Reading a nanobody interface on a GNAT family N-acetyltransferase

Our starting design is a 125-residue nanobody whose CDR3 lies along a strand and against a helix of a bacterial GNAT family N-acetyltransferase. All structures and outcomes here come from computation, and none from experiment.

Target sequence: HHIIVNEIDEKIISSCVCVIIPNLTRNARSYAFIENVVTHADYRGMGYASECLNFAGEIAKKENCYKMMLLTGSKDESTLNFYKNAGYNCADKTAFIQWIK

Starting nanobody: DVQLVESGGGLVQPGGSLRLSCAASGRTFRNLIMGWFRQAPGKAREFVVAITRDGKTYDAVSLEGRFTISRDNAKNTVYLQINSLRPEDTAVYYCASNFRILGASVRDENYYYYWGQGTLVTVSS

Predicted complex (target, then binder):
């Protein structure tokens, strides 16, 4: 997996994790799963998270992935709109989670 | 997509100097690491130097400071100054770049996703 960062003055101010998941079938293409999209509070709204996601897209293309996907725990409209504006739709799949205690 | 174009290669006499340039264009990111590799005939490609957007440099220890990298962020261009050229410096010099990634060495060629086509430097009398 890839830990993608924006670094200013040797300080990490934004990051995401891009995980490439192989399919086990002979002809199936890999897909990318995006985790832990974060931006330091003082640097939000400046496009840094978008840059991390855009570069994750370059990784996915280089790895011949057929899709990129992510999950968010946020219900905030601004967060949801951020992902929609980055090209992620929330209509094509349904996510289910089971917490393990 | 990031596109890298090298220039400045050519024929040079031993003891001379040469300055290579690499311009990044296309869809670029603000926080690219840019660097130089070289490949002599019949040899593996080897790391030369790299520089972050903030100016931090990473040098190949074996090259003993004869190779100096600098960066002009306004032009998205990095420069490689090669001094005291020797015949063993004859190689194709490749510009390479990537977004900053943790957990991998910037000296490793597998760190770099974007590569130029290379520029030939020939050192001979």
């Amino acid at each position: 997996h890839h830990i993608i960062v924006n670094e200013i003055d040797e300080k990490i101010i934004s990051s995401c994790v891009c995980v490439i998941i192989p399919n086990l079938t002979r002809n199936a293409r890999s897909y990318a799963f995006i985790e832990n999209v974060v931006t330091h509070a003082d640097y939000r709204g400046m496009g840094y998270a978008s840059e991390c996601l855009n570069f994750a897209g370059e990784i996915a293309k280089k790895e011949n992935c057929y899709k990129m996907m992510l999950l968010t725990g946020s219900k905030d409209e601004s967060t949801l709109n951020f992902y929609k504006n980055a090209g992620y739709n929330c209509a094509d799949k349904t996510a289910f989670i089971q917490w393990i205690k | 997509d990031v596109q890298l174009v090298e220039s400045g290669g050519g024929l040079v006499q031993p003891g001379g100097s040469l300055r290579l340039s690499c311009a990044a264009s296309g869809r670029t990111f603000r926080n690219l690491i840019m660097g130089w590799f070289r490949q002599a005939p019949g040899k593996a490609r080897e790391f030369v130097v790299a520089i972050t957007r903030d100016g931090k440099t990473y040098d190949a220890v074996s090259l003993e400071g004869r190779f100096t990298i600098s960066r002009d962020n306004a032009k998205n261009t990095v420069y490689l100054q090669i001094n005291s050229l020797r015949p063993e410096d004859t190689a194709v010099y490749y510009c390479a770049s990537n977004f900053r990634i943790l957990g991998a060495s910037v000296r490793d060629e597998n760190y770099y996703y974007y590569w130029g086509q290379g520029t030939l430097v020939t050192v001979s009398s």

Residues are numbered sequentially along each chain, without an antibody numbering scheme. In CDR3, Arg100 and Leu102 form backbone hydrogen bonds with the target's Val5 and Ile3, and Arg100 makes a salt bridge to its Glu7. The binder's Phe29, Phe99, Ile101, Tyr113 and Tyr114 gather around target Phe55 on the helix. From CDR1, Arg30 pairs with target Glu51, while Asp54 in CDR2 lies near the like charge of target Asp9. Each variant is built on the best design so far, the incumbent, and compared with it.

Carrying D54S and R100Y, the binder is predicted to bind worse than the incumbent. No reliable pose emerges, so we know only what is removed: Asp54's hydrogen bond to the backbone of target Asp9, along with the nearby repulsion, and the charge Arg100 offers target Glu7. Either substitution could be responsible.

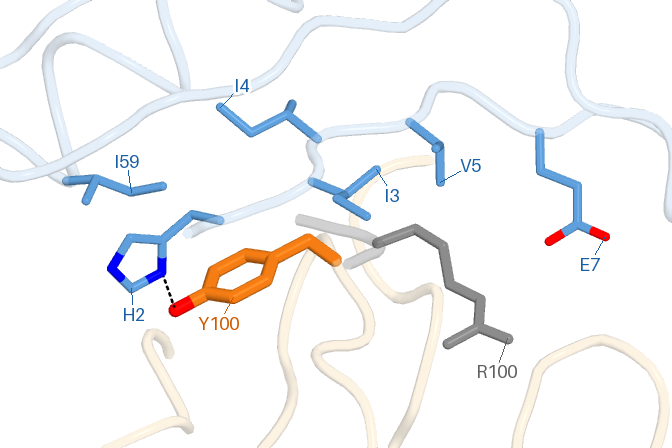
R100Y near target Val5 and Glu7, with the old side chain gray, the new one orange and target residues blue. Throughout, dashed lines are the polar contacts of just the one model drawn; the text goes by what most predictions agree on, which may be fewer bonds.

With Y113N and Y114A, the modelled interaction is disfavoured. Both tyrosines rest on target Phe55, and Tyr113 also reaches its Ile59 and Lys62. Smaller side chains may cover this surface less well, but the variant cannot be placed with confidence.

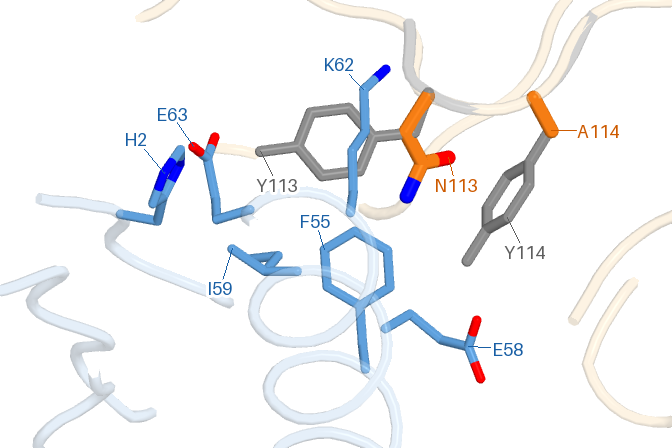
Y113N and Y114A near target Phe55, Ile59 and Lys62, with the variant laid onto the earlier design's pose.

Set against the incumbent, N31S with F99M and R100N is predicted to be stronger. Where Asn31 only grazes the target, Ser31 hydrogen-bonds to its Asn6 and the backbone of Glu7. Met99 touches less than the phenylalanine but keeps target Ile4 and Phe55, and Asn100 trades the Glu7 salt bridge for a hydrogen bond. The credit cannot be divided, and all three are carried forward.

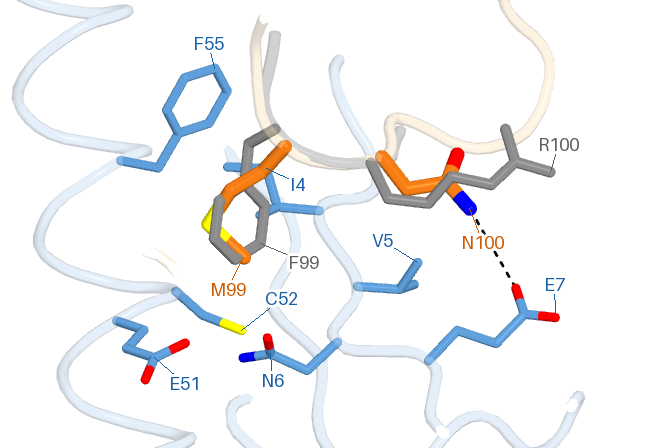
F99M and R100N among target Ile4, Val5, Glu7 and Phe55.

The Y113F variant is expected to bind the target far worse. Only a hydroxyl is removed, yet the pose becomes uncertain. Tyr113's contacts with target Phe55, Ile59 and Lys62 involve no hydrogen bond, so they do not explain this drop.

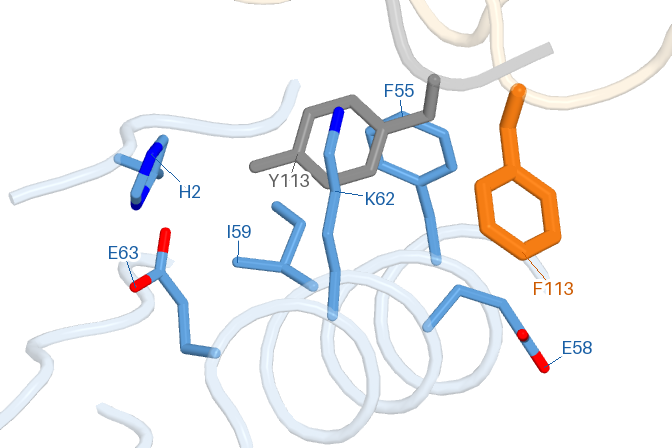
Y113F near target Phe55, Ile59 and Lys62.

Carrying N98R and I101V, the binder is predicted to improve on the incumbent. Arg98 leans on target Phe55 as the asparagine does, while the shorter Val101 leaves that ring and keeps target His2. Elsewhere, Ser31 gains a hydrogen bond to target Glu51 and Arg53 meets target Ile8, although Phe29 loses helix contacts. The benefit may lie in this wider resettling, and both substitutions are kept.

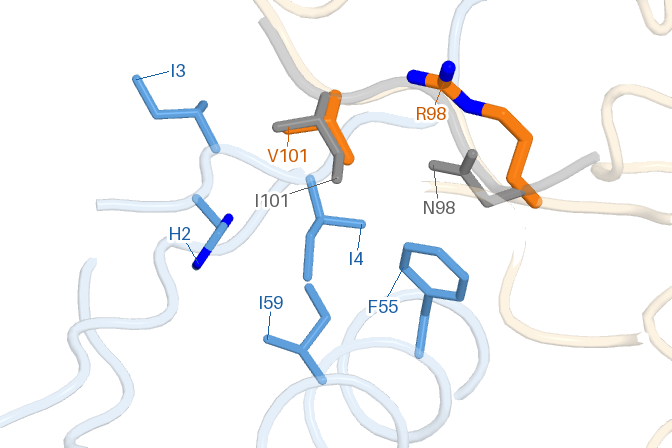
N98R and I101V near target His2 and Phe55.

Under T28V and V101T, the computed interaction is disfavoured. Val28 touches target Glu51 just as threonine does. Thr101, however, shifts from target His2 to Ile3, and the binder's Tyr111 loses its packing and hydrogen bond with His2. A polar group at 101 may unsettle this corner, though the pair is not separated.

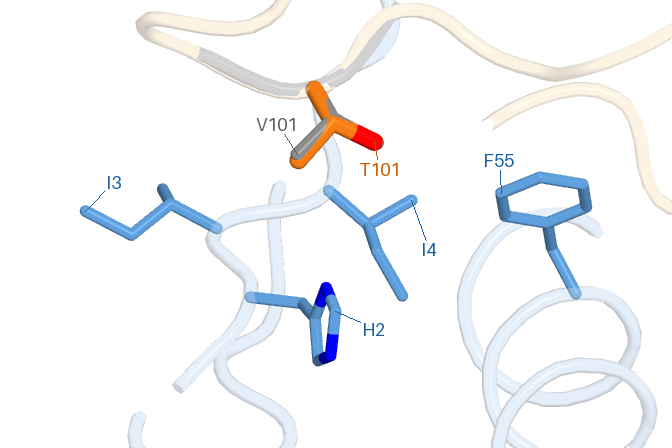
V101T beside target His2 and Ile3.

Relative to the incumbent, R30M with R53E is predicted to be far weaker. Met30 gives up arginine's salt bridge to target Glu51, its hydrogen bond to the Met46 backbone and its contact with Tyr48. Glu53 leaves target Ile8 and sits against the like charge of Glu7. Losing two positive charges and adding a negative one plausibly suits this acidic surface poorly.

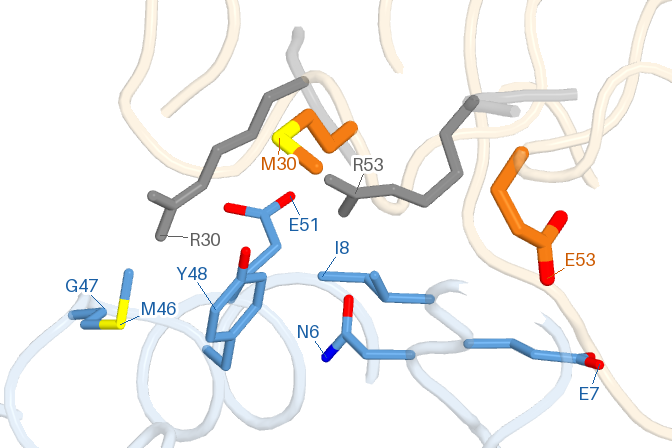
R30M and R53E near target Glu7, Ile8, Met46, Tyr48 and Glu51.

The N100S variant is expected to bind about as well as the incumbent, which stays. Serine loses the asparagine's hydrogen bond to target Glu7 and its packing against Val5, but keeps the backbone bond to Val5. Those side-chain contacts of asparagine therefore seem to add little.

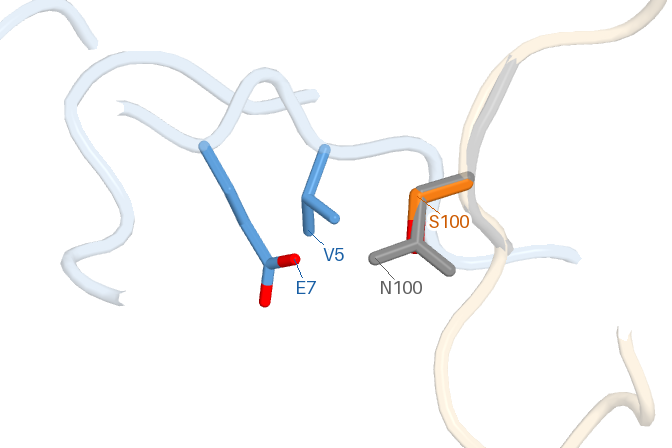
N100S beside target Val5 and Glu7.

Carrying N110Y, the binder is predicted to bind better. Asn110 hardly reaches target Lys62, whereas Tyr110 lies against the target's His2 and Lys62, makes a backbone hydrogen bond with Lys62 and hydrogen-bonds to Glu63. A long ring with a polar tip appears well suited to spanning strand and helix. The gain belongs to this lone substitution, which is carried forward.

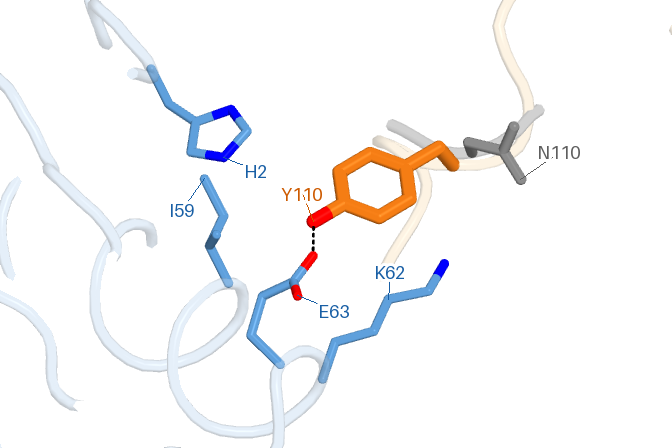
N110Y near target His2, Lys62 and Glu63.

With M99W, the modelled interaction is strongly disfavoured. In the incumbent, Met99 reaches between strand and helix to target Ile4, Glu51, Cys52 and Phe55. Tryptophan keeps only Glu51 and Phe55, and the binder's Arg98 and Tyr113 lose helix contacts too. The rigid double ring is probably too bulky to follow methionine inward.

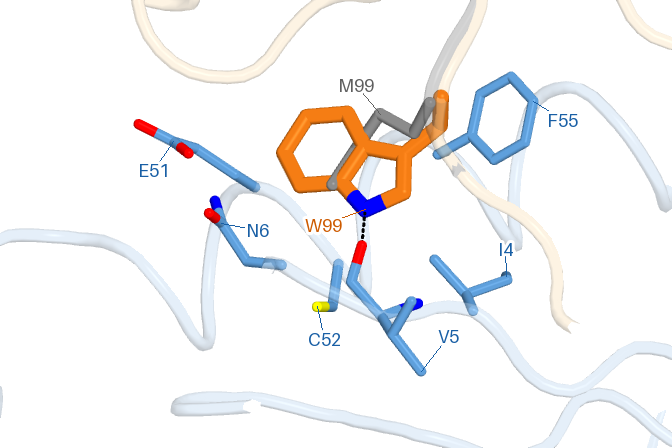
M99W among target Ile4, Glu51, Cys52 and Phe55.

Compared with the incumbent, M99Y with Y113K is predicted to be much weaker. Tyr99 gains a hydrogen bond to target Glu51 but, like tryptophan, misses Ile4 and Cys52. Lys113 stays on the helix while losing target Lys62. Either may matter, but the pattern at 99 suggests that a polar bond does not replace nonpolar fit.

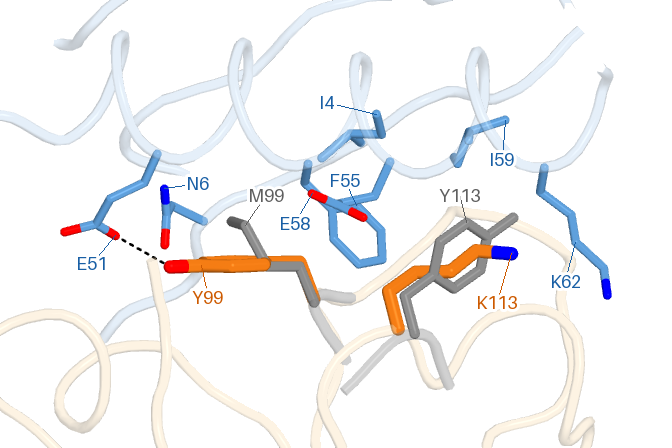
M99Y and Y113K near target Ile4, Glu51, Phe55 and Lys62.

The variant with N100R and Y113A is expected to bind the target better. Arg100 returns, restoring the salt bridge to target Glu7. Ala113 keeps target Phe55 and Glu58 but releases Ile59 and Lys62, and the binder's Tyr111 now takes up Ile59. Both substitutions are kept, with neither isolated. Tyrosine at 113 is evidently dispensable in this setting, which leaves the Y113F result unexplained.

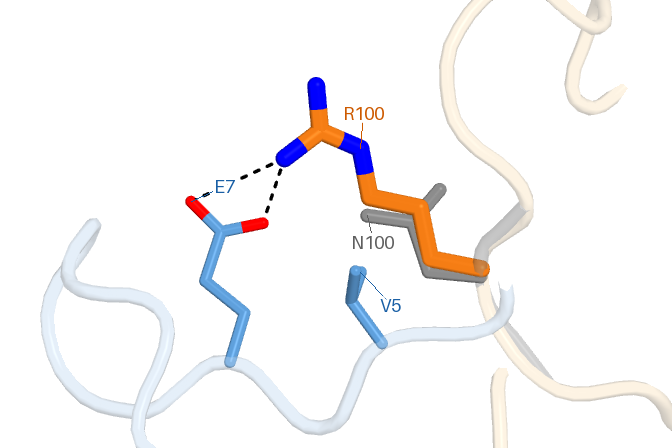
N100R beside target Val5 and Glu7.

Carrying T28A, the binder is predicted to match the incumbent, so threonine stays. Alanine still touches target Glu51, which suggests that the threonine hydroxyl contributes little.

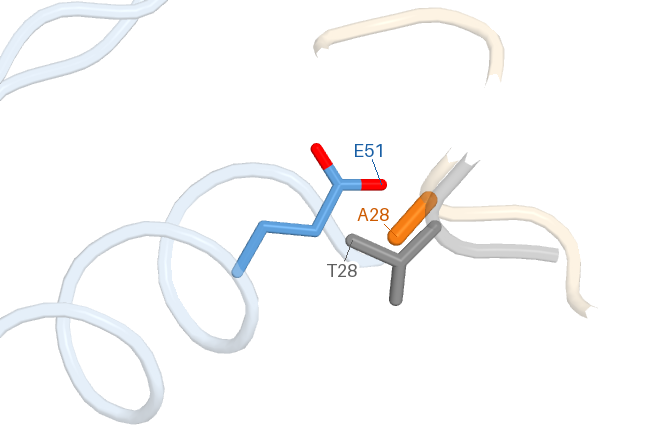
T28A beside target Glu51.

Under R98G and R100Y, the computed interaction is heavily disfavoured. Gly98 has no side chain to lay on target Phe55, and the binder's Tyr114 loses that ring too. Tyr100 holds target Val5 but cannot form the Glu7 salt bridge. Lost packing, lost charge and a more flexible loop could all contribute.

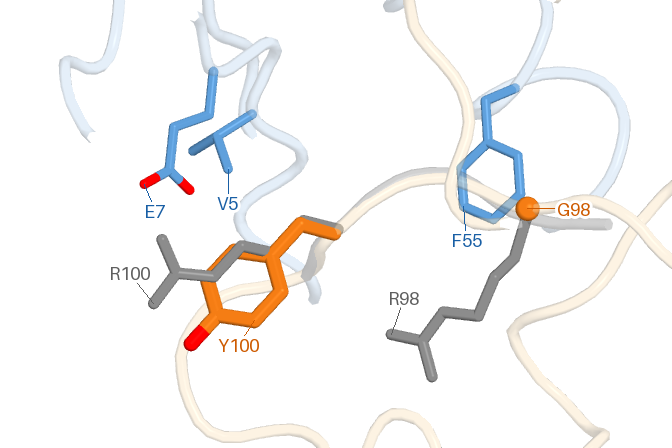
R98G and R100Y near target Val5, Glu7 and Phe55.

Against the incumbent, R53A with Y110N and Y112Q is predicted to be far weaker. Ala53 loses target Ile8. Asn110 keeps the backbone bond with target Lys62 but gives up His2 and Glu63, and Gln112's new backbone bond with Lys62 apparently does not compensate. The binder's Arg30 also loses target Met46 and Tyr48. The result agrees with the earlier gain from Tyr110, without isolating it.

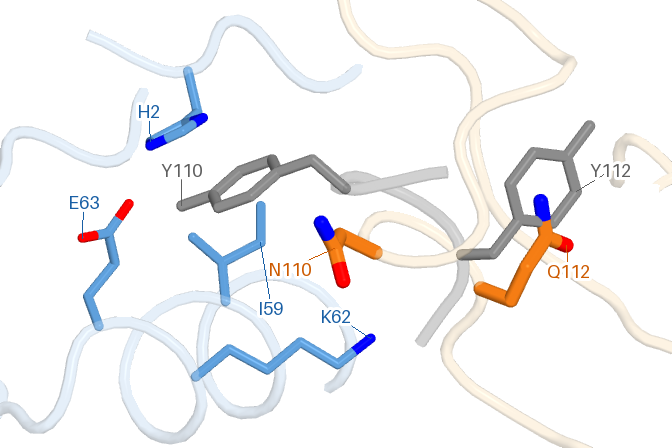
Y110N and Y112Q near target His2, Lys62 and Glu63.

The variant with R53L and R100Y is expected to bind worse. Leu53 lets go of target Ile8 and only brushes Glu7, while Tyr100 again keeps target Val5 without the salt bridge. Both substitutions remove positive charge near this acidic residue, a likely cost.

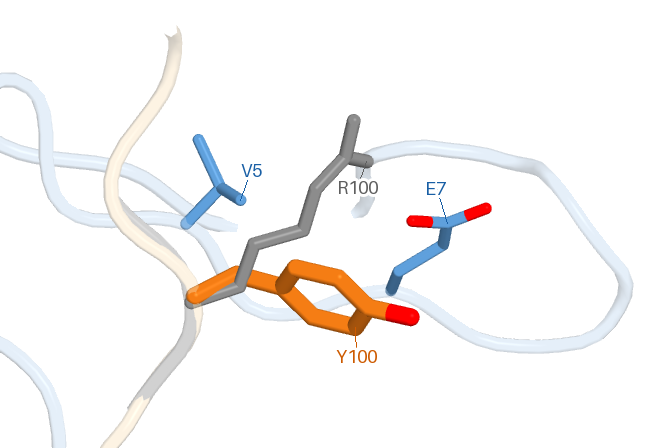
R100Y beside target Val5 and Glu7.

Carrying T28F and Y114F, the binder is predicted to bind much like the incumbent, which is retained. Phe28 adds target Asn54 to its Glu51 contact, while Phe114 keeps target Glu58 and loses Phe55. These changes may be individually minor or may offset each other.

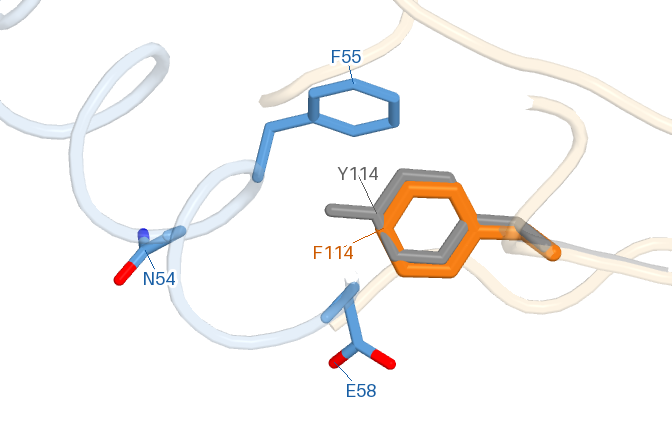
Y114F near target Phe55 and Glu58.

With R53M, R98M and Y114K, the modelled interaction is strongly disfavoured. Met53 moves from target Ile8 to Glu7, Met98 stays on Phe55, and Lys114 leaves Phe55 while forming a salt bridge to Glu58. Meanwhile the binder's Arg30 loses its bonds to target Glu51 and Met46. A new salt bridge, it seems, need not pay for disruption elsewhere.

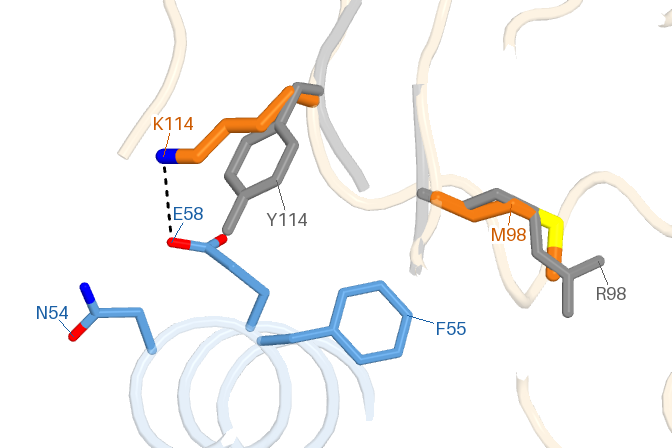
R98M and Y114K near target Phe55 and Glu58.

Set beside the incumbent, R27F with Y111G is predicted to be much weaker. Phe27 lacks arginine's hydrogen bond to the backbone of target Met46. Gly111 gives up the tyrosine's hydrogen bond to target His2 and its packing on His2 and Ile59, and neighbouring Tyr110 loses His2 as well. Since Arg27's bond also vanishes in the neutral T28F and Y114F variant, the missing tyrosine is the likelier cause.

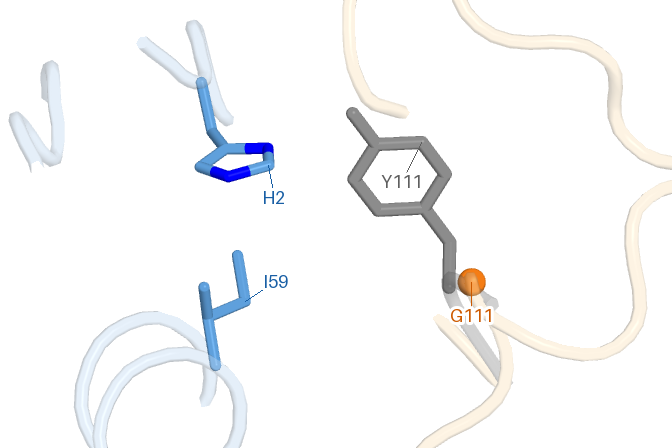
Y111G near target His2 and Ile59.

The best design overall is the incumbent established by N100R and Y113A. It differs from the start by N31S, N98R, F99M, I101V, N110Y and Y113A, and it is predicted to bind far better, with a confidently modelled interface.

Final nanobody: DVQLVESGGGLVQPGGSLRLSCAASGRTFRSLIMGWFRQAPGKAREFVVAITRDGKTYDAVSLEGRFTISRDNAKNTVYLQINSLRPEDTAVYYCASRMRVLGASVRDEYYYAYWGQGTLVTVSS

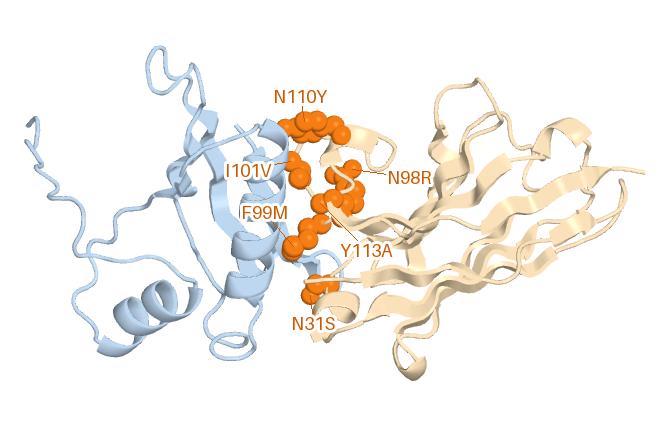
The final complex, with the target pale blue, the binder pale orange and side chains that differ from the start as orange spheres.

What does this target want from a binder? The predictions favour a CDR3 that pairs its backbone, at 100 and 102, with the target's Val5 and Ile3, and fits a flexible, nonpolar methionine at 99 among target Ile4, Cys52 and Phe55. They favour tyrosines at 110 and 111, spanning from target His2 to the helix at Ile59, Lys62 and Glu63, with the clearest evidence at 110. Around target Phe55, the preferred design has arginine at 98, alanine at 113 and tyrosine at 114, with valine nearby at 101, although these choices all rest on combined substitutions.

On the acidic side, the predictions favour arginines at binder positions 30, 53 and 100, near target Glu51 and Glu7, and a small hydrogen-bonding serine at 31. Position 28 appears tolerant. They argue against tryptophan or tyrosine at 99, and against phenylalanine at 113 in the one setting tested. With less certainty, they also discourage tyrosine at 100, negative charge at 53 and glycine at 98 or 111.